# A minibinder against the DNA polymerase III beta subunit

The starting design was an 84-residue minibinder directed at bacterial DNA polymerase III subunit beta. The target sequence used may represent only one domain of that protein.

Target sequence: MGLIIESTENKKILITGTDIELQTLYGRVEFAARANGKTLEIALSTFASLEAFEAKASVITTSVPMGNLNVELEAGQAQDLDNSLMYMKAALEQEGYSVIIEE

Starting design: MNIDDVKAFAEPQVRDYLLKEHGAGKARLLSIRFDESFDEEKRITILDVRATFRLVKDPDKVRVLLRRAEWDGGDNPVVYGPLN

A model of the two together, with the target as the first chain:
Amino acid sequence: MGLIIESTENKKILITGTDIELQTLYGRVEFAARANGKTLEIALSTFASLEAFEAKASVITTSVPMGNLNVELEAGQAQDLDNSLMYMKAALEQEGYSVIIEE
Amino acid sequence: MNIDDVKAFAEPQVRDYLLKEHGAGKARLLSIRFDESFDEEKRITILDVRATFRLVKDPDKVRVLLRRAEWDGGDNPVVYGPLN
Repeated sequence: MGLIIESTENKKILITGTDIELQTLYGRVEFAARANGKTLEIALSTFASLEAFEAKASVITTSVPMGNLNVELEAGQAQDLDNSLMYMKAALEQEGYSVIIEE
Repeated sequence: MNIDDVKAFAEPQVRDYLLKEHGAGKARLLSIRFDESFDEEKRITILDVRATFRLVKDPDKVRVLLRRAEWDGGDNPVVYGPLN
């Protein structure tokens, strides 16, 4: 499961160091679950497409930031892939991208 | 906290992954193994979790799920996921 990250009129996806625009980018997340359940660390990796990820292509560096997102959790919130995707989707939408969680 | 507590924290995450990824009753867990090691530079215990399973609809293929836990001896170990 991953993220389909789409450019919008207000936020373009540019390959770093170029003027090349992408319409879409494929995101994968990893998360670090802690026993105390207070924070969830989420890391985004981006690829040119789902097919590129499945072919084991390298990550692609673009204007979409890759890096760690730290989320403070309320008591009982699950530390799993579904919530990690949801939190990363929300963070990217705040940056201006359109994001769809792909099954 | 001891290493058995760390294993107890890590194991449900394997089972939850199989349930969410494949659906209830669609994956049969065969084994869960823990390999312990120590990282001298970081001064942490590493617990490599290897689970083997089969999908009901593809019973001839044994599949592997990997997880890593890290523990510094305190009360707040971490489990990374997904790894594959």

All structures and shifts in binding came from a computational model judging predicted interfaces, not from measurement.

The binder laid its fourth strand alongside a target strand. Binder Gly81, Val79 and the loop residue Pro77 made backbone hydrogen bonds to target Phe31, Ala33 and Ala35, respectively, while binder Val78 and Tyr80 rested on target Ala32. Binder Asn76 and Pro82 flanked this pairing. From the binder's first helix, Phe9 covered target Ala33 through Ala35, and Lys20 reached the target's acidic Asp80 and Asp82.

Each mutant was built from, and compared with, the best design so far, called the incumbent. All changes were to the binder.

## The acidic patch and the paired strands

The first mutant combined K20E and V79F. Binder Lys20 had formed salt bridges with target Asp80 and Asp82, and Val79 had paired with the backbone of target Ala33. The changes were predicted to weaken binding greatly, and the model could not place the binder with confidence. A glutamate facing aspartates would probably be repelled, although the bulky phenylalanine may also have interfered.

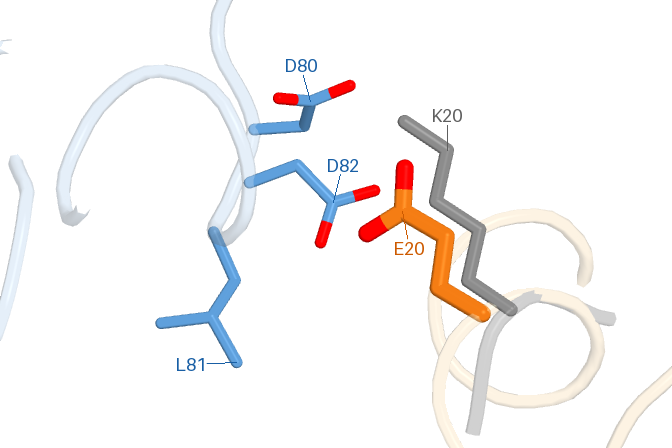
K20E is overlaid on the incumbent's pose, with the old side chain in gray, the new one in orange and target Asp80, Leu81 and Asp82 in blue. The close-ups each come from a single predicted structure, whose polar contacts are dashed; some don't hold up in repeat predictions, and the text doesn't count them.

Next came N76Q with N84Q, both in loops. Binder Asn76 had nestled against target Arg34 and Asn36 and hydrogen-bonded to the backbone of target Ala35 and Asn36, whereas Asn84 had only grazed target Arg28. By the model, this mutant was far less likely to bind. No reliable arrangement emerged. Glutamine keeps the amide but carries it one carbon farther out, which may have spoiled a close fit to the target loop.

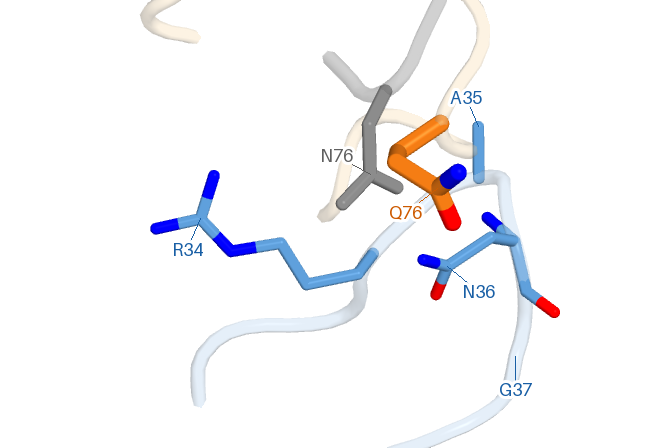
N76Q is superimposed on the incumbent's pose beside target Arg34, Ala35, Asn36 and Gly37.

N76Q was then paired with P82Y, altering both Asn76 at the target loop and Pro82, which had leaned on target Glu30 and Phe31. Expected affinity fell sharply, and the binder's position became uncertain. The shared glutamine was a reasonable suspect, but replacing a rigid proline with a large aromatic residue could also have unsettled the other end of the pairing.

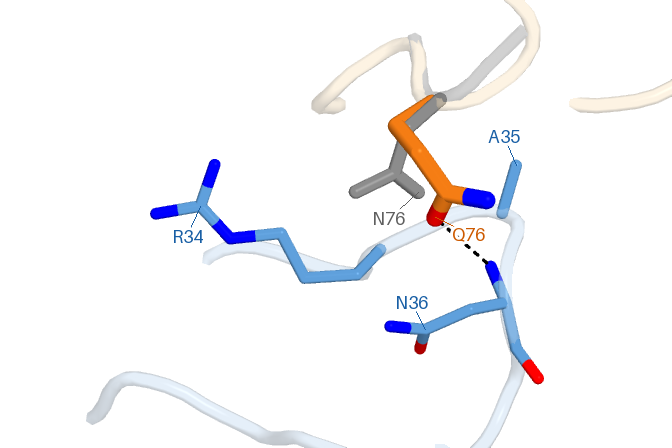
N76Q is shown with target Arg34, Ala35 and Asn36.

Another mutant carried K20Q and Y80M. Binder Lys20 had engaged the target aspartates, and the ring of binder Tyr80 had lain against target Ala32. The model predicted much weaker binding and found no convincing complex. Glutamine cannot form a salt bridge, and methionine lacks tyrosine's flat packing surface, so either loss might have been responsible.

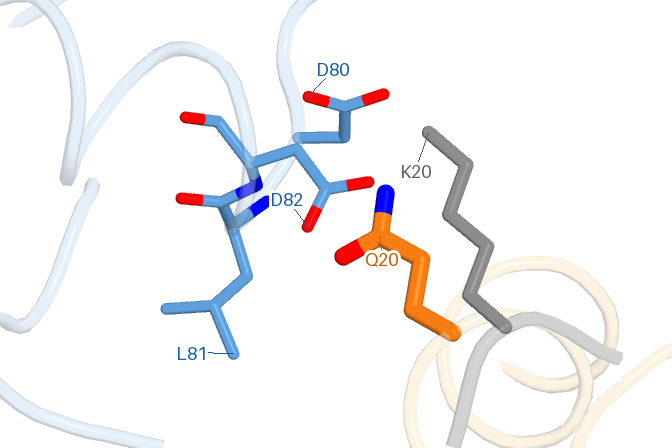
K20Q is laid onto the incumbent's pose near target Asp80, Leu81 and Asp82.

P77D and P82E replaced the prolines flanking the fourth strand. Binder Pro77 had both packed against target Ala35 and bonded to its backbone, while Pro82 had met target Glu30 and Phe31. Together the changes were expected to reduce affinity severely. With no dependable pose, the cause could only be inferred: the strand ends may have loosened, and the new glutamate may have been repelled by target Glu30.

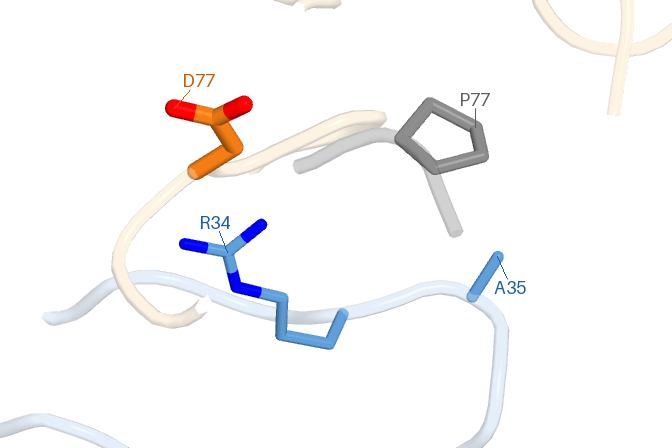
P77D is overlaid on the incumbent's pose next to target Arg34 and Ala35.

K20M and N76Q changed the lysine that bridged to target Asp80 and Asp82 and the asparagine that held target Arg34 through Asn36. This mutant was much less likely to bind, according to the model, and had no well-defined placement. Methionine offers much of lysine's length without its charge, but its effect could not be separated from that of N76Q. The starting design remained the incumbent.

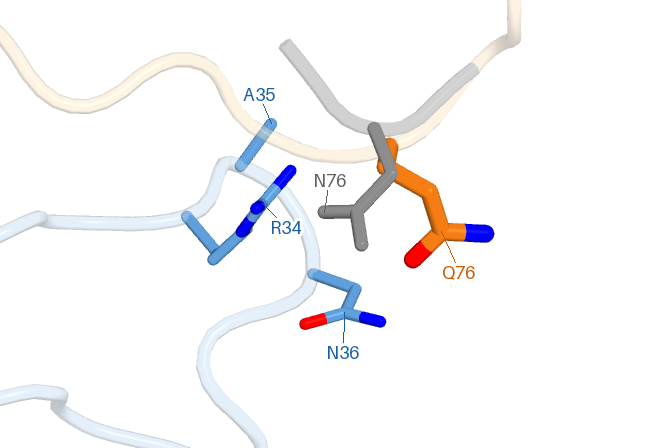
N76Q is set on the incumbent's pose among target Arg34, Ala35 and Asn36.

## Around target Arg34 and Asp82

K26R was introduced with N76D. Binder Lys26, in a loop, had no lasting contact with the target, while Asn76 had sat against target Arg34 and bonded to the backbone of the adjoining loop. The pair was predicted to strengthen binding, and both changes were carried forward in a new incumbent.

Binder Asp76 kept the packing and the hydrogen bonds to the backbone of target Ala35 and Asn36. It added a salt bridge to target Arg34 and a hydrogen bond to the Asn36 side chain. Elsewhere, binder Tyr17 settled onto target Phe31, and binder Lys20 onto target Leu81 and Asp82. Aspartate has nearly the shape of asparagine, so it plausibly preserved the fit while complementing the arginine's charge. Binder Arg26 made no steady contact, though a contribution from it could not be excluded.

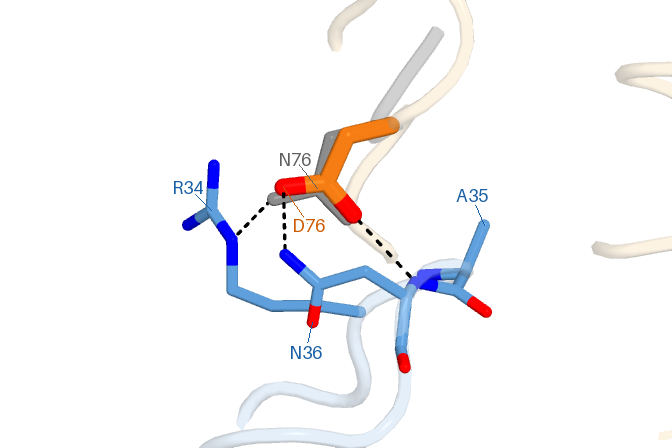
N76D appears with target Arg34, Ala35 and Asn36.

On this background came K20R and P82S. Binder Lys20 had been lying against target Leu81 and forming a salt bridge with target Asp82, and binder Pro82 had been touching target Glu30. Predicted binding weakened greatly, leaving no trustworthy pose. Retaining a positive charge was therefore not enough in this pair. Arginine's broader tip may have fitted poorly, or serine may have left the loop too flexible.

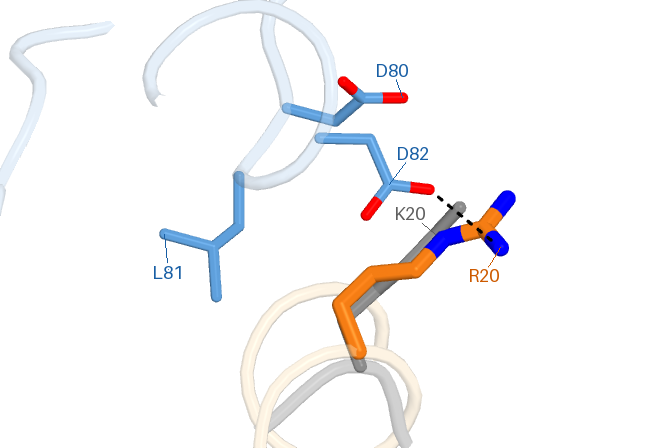
K20R is drawn beside target Asp80, Leu81 and Asp82.

## The surface from target Phe31 to Ala35

F9D and R67M altered binder Phe9, which had covered target Ala33, Arg34 and Ala35, and Arg67 in the third strand, which had just brushed target Phe31. The model rated this mutant far less likely to bind and could not settle on a complex. A small charged residue would be a poor substitute for an aromatic ring over alanines, even with an arginine nearby, although this mutant alone could not show which change mattered.

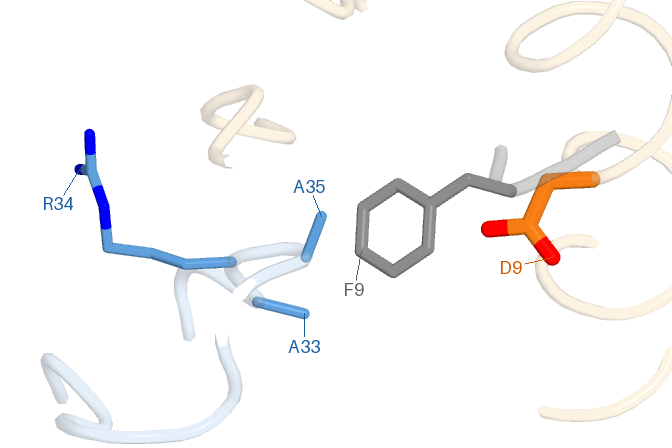
F9D is superimposed on the incumbent's pose at target Ala33, Arg34 and Ala35.

The following mutant joined R67Q to P77D. Binder Arg67 had made only glancing contact with target Phe31, whereas Pro77 had fitted against target Ala35 and bonded to its backbone. A large reduction in affinity was expected, and the new contacts could not be assigned. P77D had now fared badly with different partners, suggesting that proline's ring and restricted backbone suited the entrance to the strand.

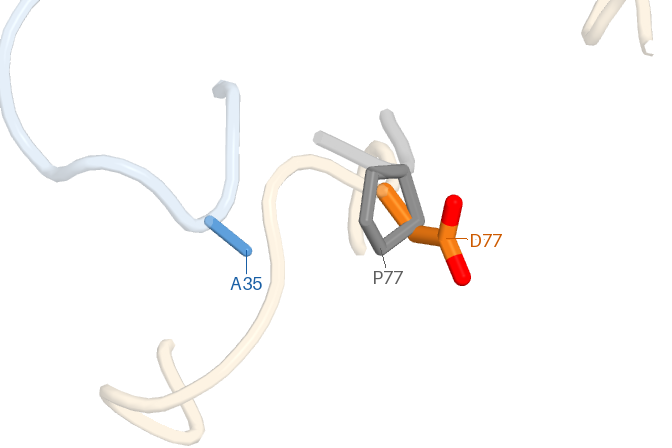
P77D is shown next to target Ala35.

Y17F and V79M changed binder Tyr17, which had rested on target Phe31 from the first helix, and Val79, the backbone partner of target Ala33. They were predicted to weaken binding substantially. Binder Met79 kept the backbone pairing, but Phe17 had no persistent contact. Binder Phe9 also lost its packing on target Ala33, as did Lys20 on target Leu81 and Asp82. The helix thus seemed to sit less snugly, perhaps because the tyrosine hydroxyl was gone or because the longer methionine crowded it.

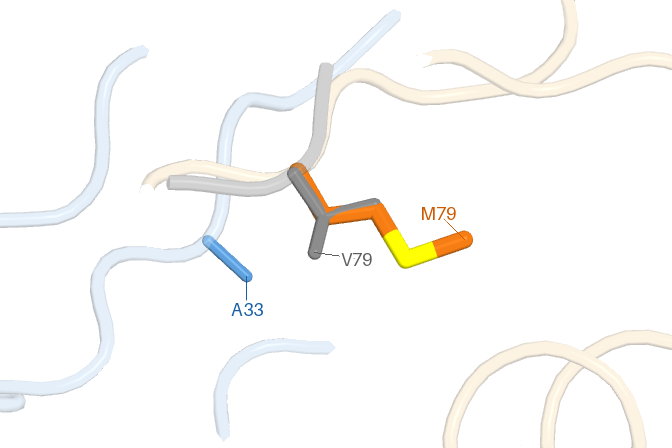
V79M is drawn with target Ala33.

D16S was tried with R67M. Binder Asp16, in the first helix, had held no steady contact, and Arg67 had skimmed target Phe31. This combination was expected to enhance affinity greatly, and it became the incumbent, adding both changes to K26R and N76D.

Binder Ser16 lightly touched target Asp80, Met67 had no lasting contact, and binder Tyr17 gained a hydrogen bond to target Arg28. These modest differences did not fully explain so large a gain. Removing a negative charge near target Asp80 may have relieved repulsion, and removing the arginine may have let neighboring side chains settle, but neither change was tested alone. Since R67M was tolerated here, F9D became the likelier cause of the earlier loss.

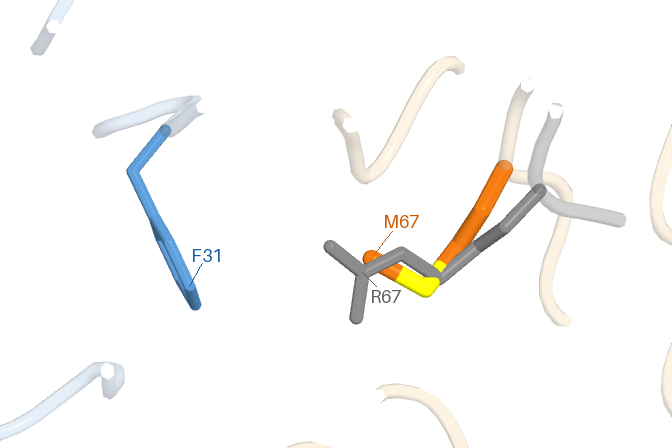
R67M appears alongside target Phe31.

## The ends of the strand pairing

S16M and L83S affected peripheral positions: binder Ser16 had grazed target Asp80, and Leu83, in the terminal loop, had brushed target Glu30. By the model, binding became far less likely, and no clear placement was found. Such faint contacts did not account for the result. Methionine may have been too bulky beside the acidic patch, or leucine may have supported the binder's own structure.

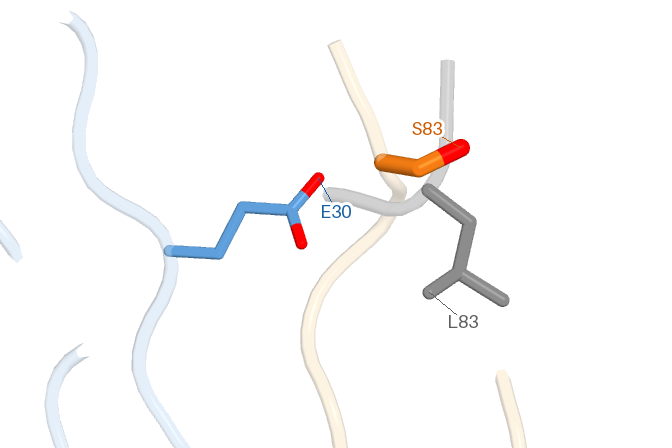
L83S is shown near target Glu30.

E41D and D76E each preserved charge while altering length. Binder Glu41 had occupied a loop with no stable target contact, while Asp76 had formed the salt bridge to target Arg34 and hydrogen bonds to target Ala35 and Asn36. The prediction was for much weaker binding.

Binder Asp41 likewise made no steady contact. Glu76 still touched and hydrogen-bonded to target Asn36, but it lost target Arg34 and the bonds to the loop's backbone. Taken with the glutamine mutants, this suggested that an extra carbon at position 76 put the polar group out of register, whatever its charge.

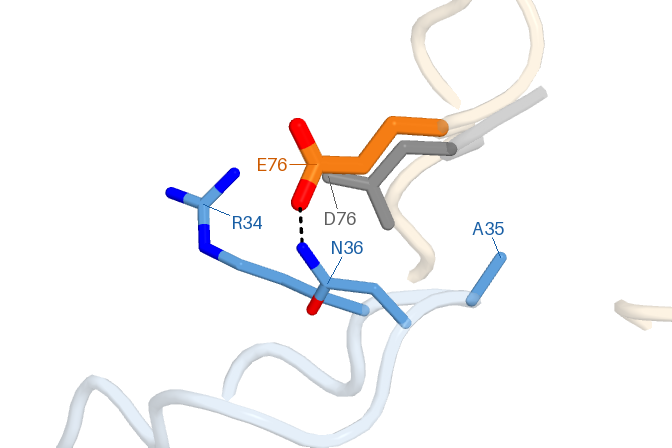
D76E is drawn among target Arg34, Ala35 and Asn36.

E21Y came with G81D. In the incumbent's first helix, Glu21 had formed a salt bridge with target Arg28, bonded to the backbone of target Met1 and leaned on target Leu81. Binder Gly81 had paired with the backbone of target Phe31. The changes were expected to reduce affinity sharply, and no credible complex resulted. Tyrosine could not have kept the salt bridge, and aspartate may have crowded the strands or been repelled by target Glu30.

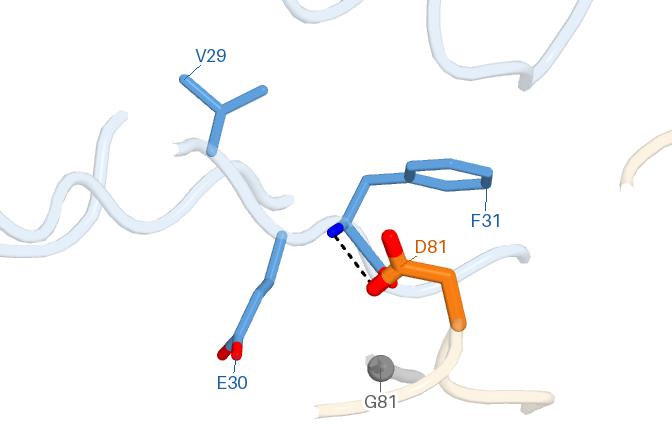
G81D appears with target Val29, Glu30 and Phe31.

K20S and G81I replaced the lysine that had lain across target Leu81 and Asp82 and the glycine bonded to target Phe31. The model found this mutant much less likely to bind and left its position unresolved. Serine has neither lysine's reach nor its charge, and branched isoleucine may not have fitted where glycine had needed so little room.

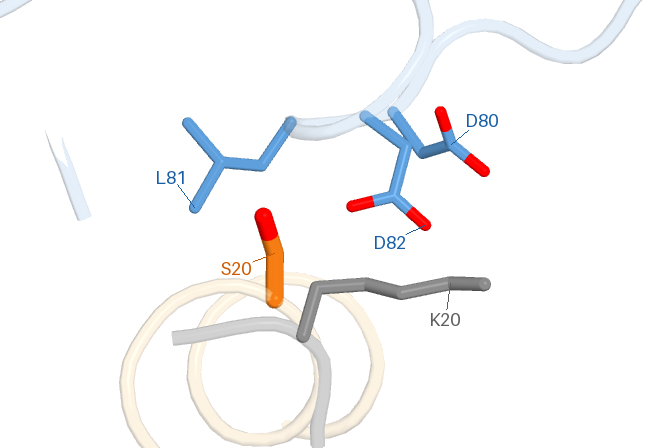
K20S is overlaid on the incumbent's pose by target Asp80, Leu81 and Asp82.

L66D was combined with G81E. Binder Leu66, in the third strand, had made no sustained target contact, while Gly81 had held the backbone of target Phe31. Binding was predicted to weaken greatly, again without a reliable pose. Every replacement of Gly81 had accompanied a large loss, consistent with limited space there, though a charge in place of Leu66 could also have destabilized the binder's fold.

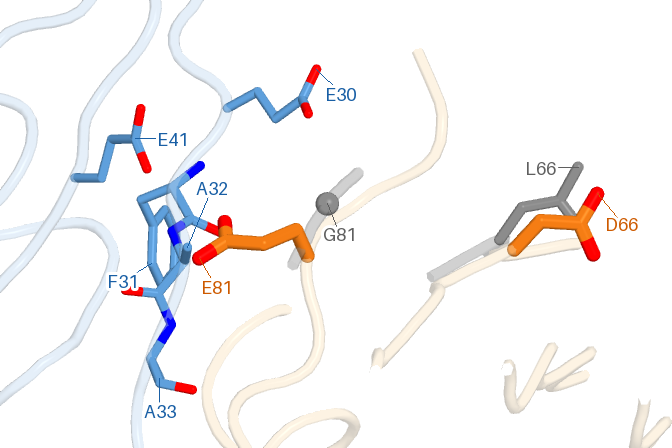
G81E and L66D are laid onto the incumbent's pose with target Glu30, Phe31, Ala32, Ala33 and Glu41.

## The interface as a whole

The best design overall carried D16S, K26R, R67M and N76D. By the model, it was far more likely to bind than the starting design, and its interface was predicted with confidence.

Final design: MNIDDVKAFAEPQVRSYLLKEHGAGRARLLSIRFDESFDEEKRITILDVRATFRLVKDPDKVRVLLMRAEWDGGDDPVVYGPLN

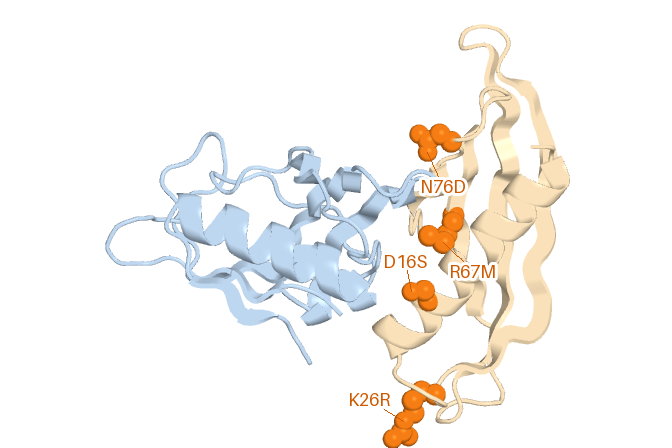
The whole final complex is shown with the target in pale blue, the binder in pale orange and the side chains that differ from the start as orange spheres.

The predictions favored a binder that paired with the target's Phe31 to Ala35 backbone through Pro77, Val79 and Gly81, with Val78 and Tyr80 packing on target Ala32. At binder position 76 they favored a short acidic side chain, able to meet both target Arg34 and the neighboring loop backbone.

Along the binder's first helix, the preferred design had an aromatic Phe9 over the target alanines and a Tyr17 that could both pack on target Phe31 and hydrogen-bond to target Arg28. Binder Lys20 and Glu21 supplied complementary charges for target Asp82 and Arg28. At the rim, uncharged Ser16 and Met67 were favored as a pair.

Because changes always came in pairs, the cautions for single positions remained inferences. The predictions argued against lengthening residue 76, replacing Lys20 even with arginine, putting a charge in place of Phe9, giving up Pro77 or Pro82, or adding bulk at Gly81.